# Side-chain replacements in a nanobody against a DUF4177 protein

The target was a DUF4177 domain-containing protein from Verrucomicrobiota.

Target sequence: MSKTYKVFIVEPEGIRVKGDDYSNILSKLLSDKLNDLSKEGWILSSIVPSMISDGCVVKLIVTIEKVIGD

Starting nanobody, numbered sequentially like the target: QVQLQESGGGLVQAGGSLRLSCAASGTISRGLTMGWYRQAPGKEREFVATINSRGSTNYADSVKGRFTISRDNAKNTVYLQMNSLKPEDTAVYYCAVVLGGDPRDTINVAYWGQGTQVTVSS

In silico complex, binder last:
Amino acid sequence: MSKTYKVFIVEPEGIRVKGDDYSNILSKLLSDKLNDLSKEGWILSSIVPSMISDGCVVKLIVTIEKVIGD
Amino acid sequence: QVQLQESGGGLVQAGGSLRLSCAASGTISRGLTMGWYRQAPGKEREFVATINSRGSTNYADSVKGRFTISRDNAKNTVYLQMNSLKPEDTAVYYCAVVLGGDPRDTINVAYWGQGTQVTVSS
């Protein structure tokens, strides 16, 4: 049984200010994308946040997988 | 959900120009990179151009110097000025919102428009 993997990046570019609701933006983008991908047989494998030195999440690195053939 | 509505497509002779527009609904798209992609008959959808929220642009090599992407953040609208059109530019053109990463890989697109046909006759 073999699997194939793809990686995509979620990286909103908006202005970073206190009080911005980046969590809701990231949540909606990721949900919409994963639901679309699931229609093509992709499933989520991992999500890794990429952070700057103060712990602020600046992007998500998302790995998806799909079973191929046998 | 983000809705993207393209306009400005049509029939034009080689060497001519067209300007495409894409109106985006929803506030989520204002902080994201937007772009144009195209799909010729029998081919995969390919990257044309992107513009980020700060105005920085990226172009496919095949369109550099002929196409210009721009955006009006107040109207939440992105434009593609296409000059010196060639028959090879014939395709359905799609407006897109890009998640991040390499725009040449369509896995990185979050939302697609409905598409507008551009036909360049020789």
């Amino acid at each position: 049984m073999s699997k194939t993997y793809k990686v995509f990046i979620v990286e909103p570019e908006g202005i970073r200010v206190k009080g911005d609701d980046y969590s809701n933006i990231l949540s909606k983008l990721l949900s919409d994308k994963l639901n679309d991908l699931s229609k093509e047989g992709w499933i989520l494998s991992s999500i890794v946040p990429s952070m700057i030195s103060d712990g602020c999440v600046v992007k998500l690195i998302v790995t998806i997988e799909k079973v191929i053939g046998d | 959900q983000v809705q993207l509505q393209e306009s400005g497509g049509g029939l034009v002779q080689a060497g001519g120009s067209l300007r495409l527009s894409c109106a985006a609904s929803g506030t989520i798209s204002r902080g994201l990179t937007m772009g144009w992609y195209r799909q010729a008959p029998g081919k995969e959808r390919e990257f044309v151009a992107t513009i980020n929220s700060r105005g920085s642009t990226n172009y496919a090599d095949s369109v550099k110097g002929r196409f210009t992407i721009s955006r009006d953040n107040a109207k939440n609208t992105v434009y593609l000025q296409m000059n010196s059109l060639k028959p090879e530019d014939t395709a359905v053109y799609y407006c897109a919102v890009v998640l991040g990463g390499d725009p040449r890989d369509t896995i990185n697109v979050a939302y697609w428009g409905q598409g507008t046909q551009v036909t360049v006759s020789s």

All structures, and all gains, losses and neutral effects, were computed rather than measured.

## 1. Positions 32, 58 and 98

Replacing binder Leu32 with Arg, Asn58 with Asp and Val98 with Trp was a large predicted gain for binding over the starting reference. In CDR1, Leu32 had rested against target Pro12 and Leu29; arginine instead formed a salt bridge with Glu13 and hydrogen-bonded to the Glu11 backbone. In CDR3, Trp98 lay against both glutamates, where valine had made no lasting contact, while position 58 stayed unengaged. A positive charge and a broad ring plausibly suited this acidic loop. This design became the reference.

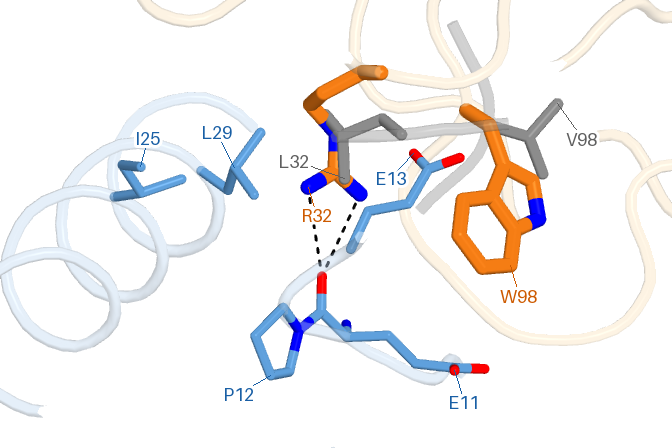
Leu32 to Arg and Val98 to Trp near target Glu11, Pro12 and Glu13, with old side chains gray, new ones orange and target residues blue. Dashes in these pictures mark polar contacts in a single prediction; the text counts only contacts that most of the models share.

## 2. Positions 99, 107 and 111

The binder bearing Leu99 to Val, Ile107 to Leu and Tyr111 to Gln was predicted to bind far worse than the reference. Leu99 had contacted target Phe8, Val10, Leu29 and Lys33; Ile107, Lys6 and Phe8; and Tyr111, Leu29 and Asp32. The variant could not be placed reliably, but reshaping these largely hydrophobic CDR3 contacts may have spoiled their fit.

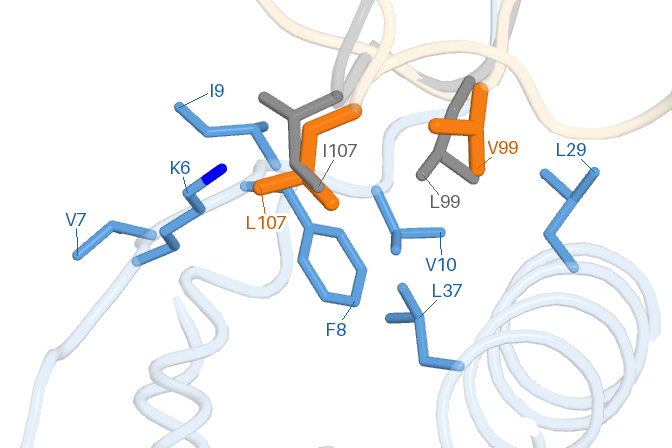
Leu99 to Val and Ile107 to Leu near target Phe8, Val10 and Leu29.

## 3. Positions 32 and 111

When Arg32 to Lys and Tyr111 to Asn were introduced, predicted binding was greatly weakened, leaving the pose uncertain. Lysine kept the charge facing target Glu13 but lacked arginine's branched hydrogen-bonding group, and asparagine lacked the ring that covered target Leu29. Either could have been responsible.

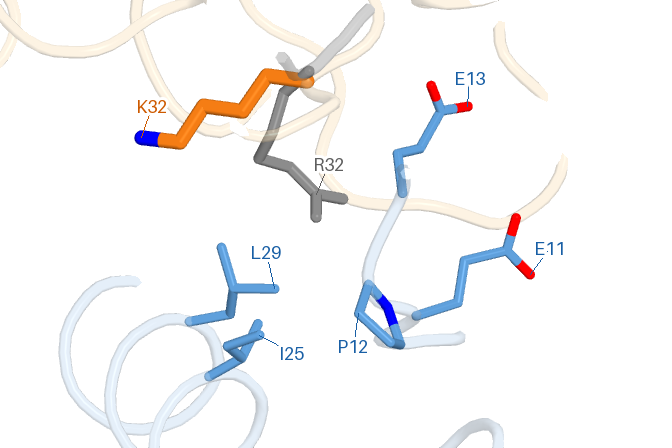
Arg32 to Lys near target Glu11 and Glu13.

## 4. Positions 101 and 111

The variant with Gly101 to Trp and Tyr111 to Trp was a much weaker predicted binder, with no dependable pose. The Gly101 backbone had hydrogen-bonded to target Glu11, an approach that added bulk might obstruct. Trp111 remained aromatic but lacked tyrosine's hydroxyl, the likely partner of target Asp32.

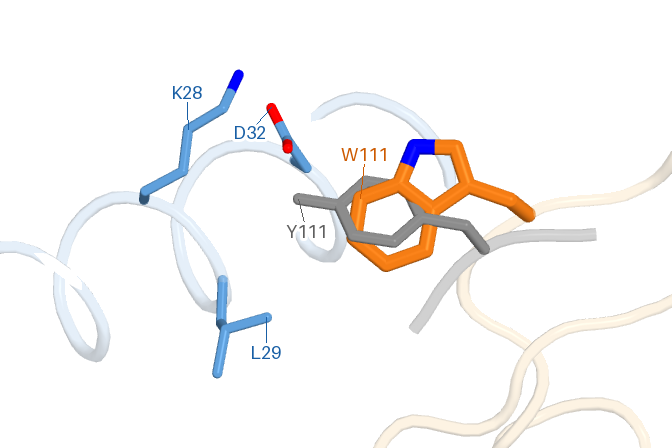
Tyr111 to Trp near target Lys28, Leu29 and Asp32.

## 5. Positions 106 and 109

Together, Thr106 to Gln and Val109 to Trp improved predicted binding. Position 106 still only grazed target Lys33, and position 109 kept its backbone hydrogen bond to that residue, while binder Leu99 lost contact with target Phe8 and Val10. These contacts did not explain the gain. Both replacements entered the reference.

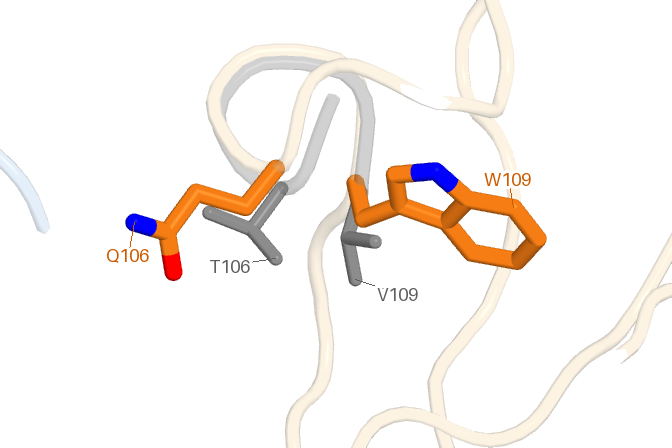
Thr106 to Gln and Val109 to Trp, with no target residue close enough to draw.

## 6. Positions 30 and 31

The predicted effect of Arg30 to Pro with Gly31 to Tyr was roughly neutral. Position 30 had no stable target contact in either form, and tyrosine, like glycine, only brushed target Glu13. Binder Ile28 lost its packing with target Ile25, and Arg32 its packing with Glu13, although the salt bridge remained. The reference was kept.

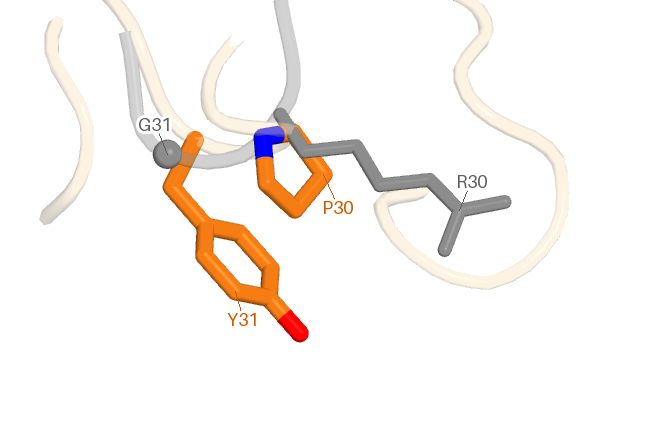
Arg30 to Pro and Gly31 to Tyr, with no target residue close enough to draw.

## 7. Positions 31 and 110

Gly31 to Tyr with Ala110 to Gly was essentially binding-neutral in the prediction. Tyr31 again added no substantial contact, glycine gave up alanine's slight touch on target Lys33, and binder Leu99 left target Leu29. Neither replacement was adopted here.

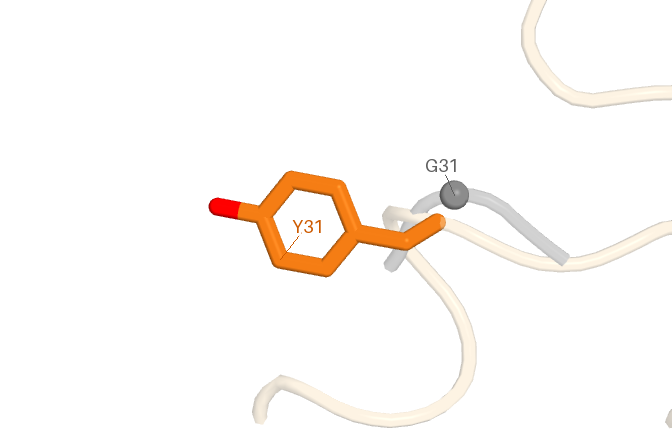
Gly31 to Tyr, with no target residue close enough to draw.

## 8. Positions 30 and 110

The binder bearing Arg30 to Pro and Ala110 to Gly was predicted to bind better than the reference. Neither new residue engaged the target steadily, and binder Leu99 again left target Leu29. Contacts offered no explanation, although proline and glycine could have altered the loops' conformational preferences. Each had appeared in a neutral pairing with Tyr31, so neither could be credited alone. This design became the reference.

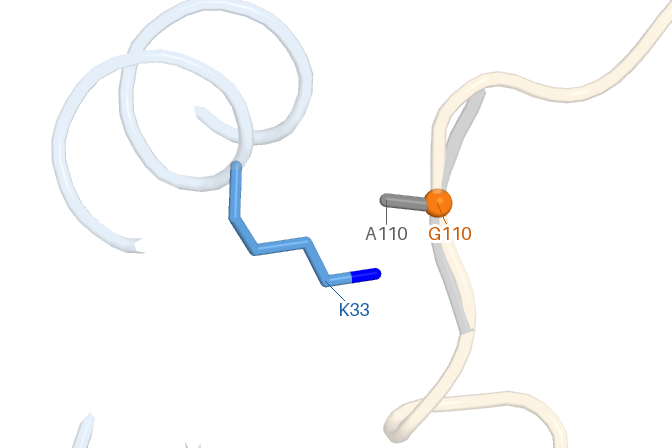
Ala110 to Gly near target Lys33.

## 9. Positions 101, 107 and 108

When Gly101 to Asn, Ile107 to Gly and Asn108 to Ser were introduced, predicted binding fell sharply and no trustworthy pose emerged. Glycine removed the side chain that had lain against target Lys6 and Phe8. Serine may have been too short for Asn108's hydrogen bond to the target Ile9 backbone, and Asn101 may have crowded target Glu11.

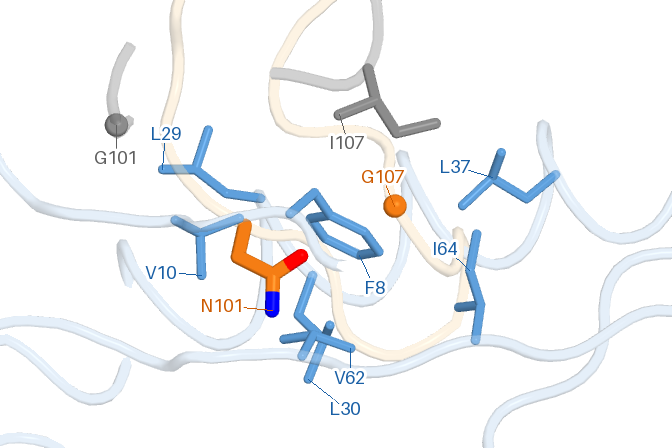
Gly101 to Asn and Ile107 to Gly, overlaid on the reference pose near target Phe8, Val10 and Leu29.

## 10. Positions 32 and 98

The variant with Arg32 to Tyr and Trp98 to Lys was a far weaker predicted binder. Tyr32 lay against target Ile25 and Leu29, giving up arginine's bonds to Glu11 and Glu13, and binder Ile28 lost Ile25. Lys98 made no lasting contact, so a positive charge there did not substitute for tryptophan's packing on the glutamates.

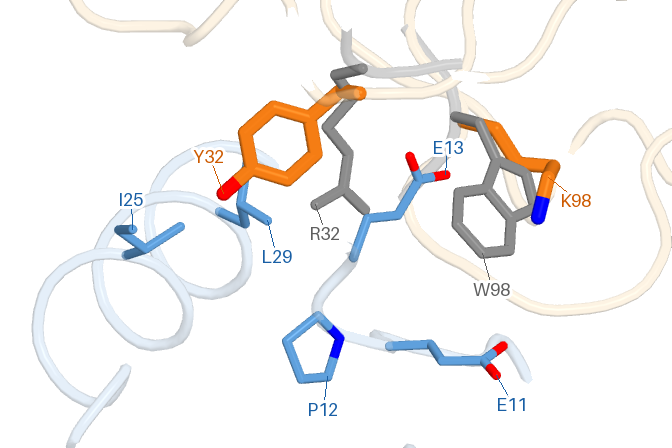
Arg32 to Tyr and Trp98 to Lys near target Glu11, Glu13, Ile25 and Leu29.

## 11. Positions 100 and 111

Together, Gly100 to Ala and Tyr111 to Asn severely impaired predicted binding, and the arrangement was unresolved. Gly100 had paired backbone to backbone with target Ile9, where even a methyl group might interfere. Losing the tyrosine against target Leu29 and Asp32 could equally have explained the decline.

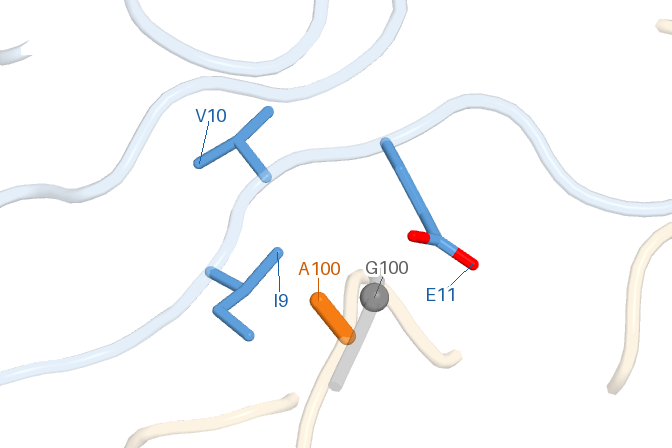
Gly100 to Ala near target Ile9, Val10 and Glu11.

## 12. Positions 28, 108 and 111

The predicted effect of Ile28 to Leu, Asn108 to Tyr and Tyr111 to Gln was a large reduction in binding. Ile28 had fitted against target Ile25 and Leu29, and leucine changed its branching; the other replacements removed the amide near target Ile9 and the ring over Leu29. Without a credible pose, the cause remained open.

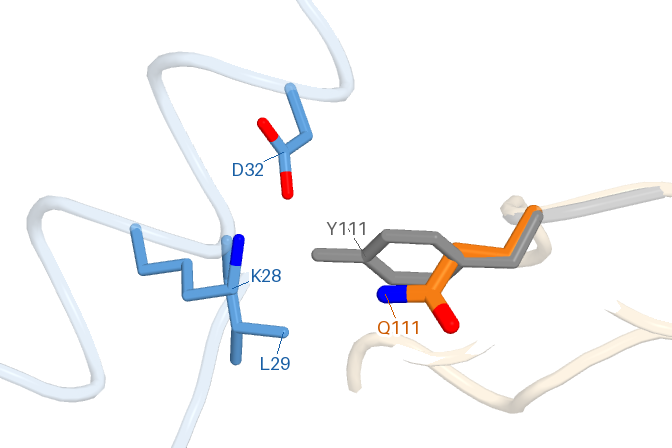
Tyr111 to Gln, overlaid on the reference pose near target Lys28, Leu29 and Asp32.

## 13. Positions 32 and 98

Arg32 to Leu with Trp98 to Val was a large predicted loss for binding, with no reliable pose. Restoring these starting residues removed the salt bridge and ring at target Glu11 and Glu13. Because binder Asp58 remained, the result supported the importance of the pair without separating its members.

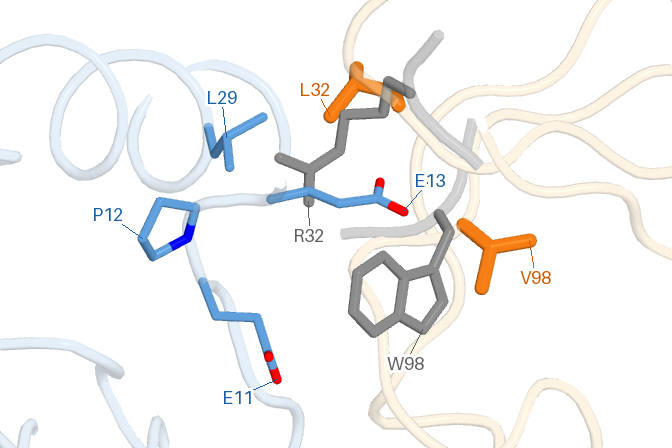
Arg32 to Leu and Trp98 to Val, overlaid on the reference pose near target Glu11 and Glu13.

## 14. Positions 29, 101 and 111

The binder bearing Ser29 to Asn, Gly101 to Asp and Tyr111 to Phe was predicted to bind far worse, and its placement was uncertain. Ser29 had only skimmed target Glu13. More plausibly, Asp101 crowded or repelled target Glu11, or Phe111 suffered from having no hydroxyl for target Asp32.

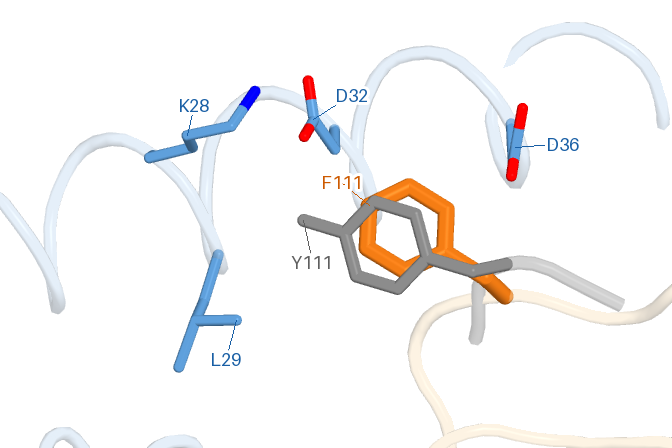
Tyr111 to Phe, overlaid on the reference pose near target Leu29 and Asp32.

## 15. Positions 98 and 101

When Trp98 to Ile and Gly101 to Ser were introduced, predicted binding was greatly weakened, without a well-defined complex. Isoleucine offered less surface to target Glu11 and Glu13, and even serine may have disturbed the backbone geometry with which glycine reached Glu11.

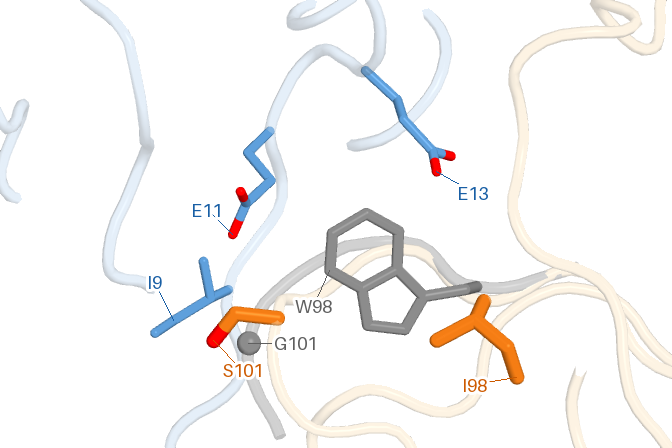
Trp98 to Ile and Gly101 to Ser, overlaid on the reference pose near target Ile9, Glu11 and Glu13.

## 16. Positions 100, 101 and 108

The variant with Gly100 to Tyr, Gly101 to His and Asn108 to Leu was a much weaker predicted binder and could not be positioned with confidence. Rings replaced the glycines that had bonded to target Ile9 and Glu11, probably hindering close approach, while leucine's side chain could not hydrogen-bond to Ile9.

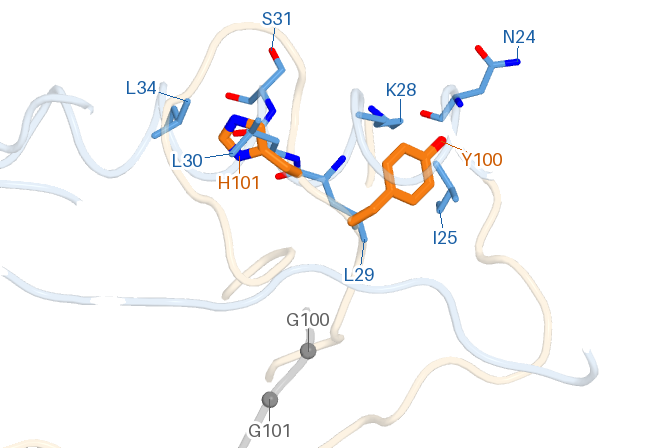
Gly100 to Tyr and Gly101 to His, overlaid on the reference pose near target Ile25, Lys28 and Leu29.

## What the predictions favored

Design 8 was the best overall, with a confidently modelled interface and far better predicted binding than the start. It carried Pro30, Arg32, Asp58, Trp98, Gln106, Trp109 and Gly110.

Final sequence: QVQLQESGGGLVQAGGSLRLSCAASGTISPGRTMGWYRQAPGKEREFVATINSRGSTDYADSVKGRFTISRDNAKNTVYLQMNSLKPEDTAVYYCAVWLGGDPRDQINWGYWGQGTQVTVSS

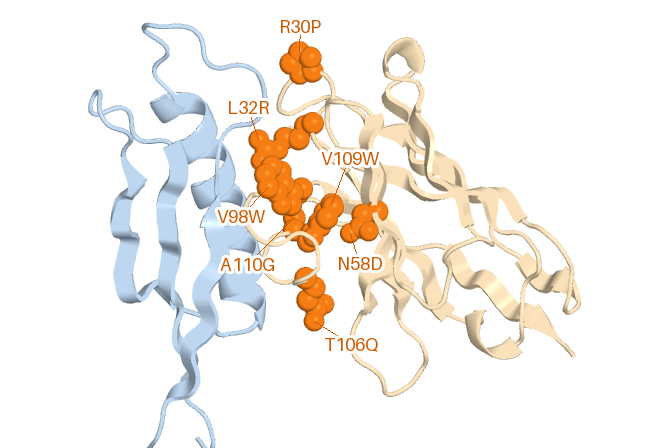
The final complex, with the target pale blue, the binder pale orange and side chains differing from the start as orange spheres.

At the target's Glu11–Glu13 loop, the predictions favored binder Arg32 for its salt bridge and Trp98 for its broad surface, with Thr33 and Ser53 also hydrogen-bonding to Glu13. Along target Ile9 to Glu11, they favored backbone bonds from binder Leu99, Gly100 and Gly101, supported by Asn108. Hydrophobic binder side chains completed the interface: Ile28 against target Ile25 and Leu29, Ile107 against Lys6 and Phe8, and Tyr111 against Leu29, with a hydrogen bond to Asp32.

Although the replacements were never tested singly, the predictions argued against adding side chains at binder positions 100 and 101 or replacing Arg32, Trp98, Ile107, Asn108 or Tyr111, even with similar residues. They left more freedom at binder positions 30, 31, 106, 109 and 110, whose side chains made little contact with the target.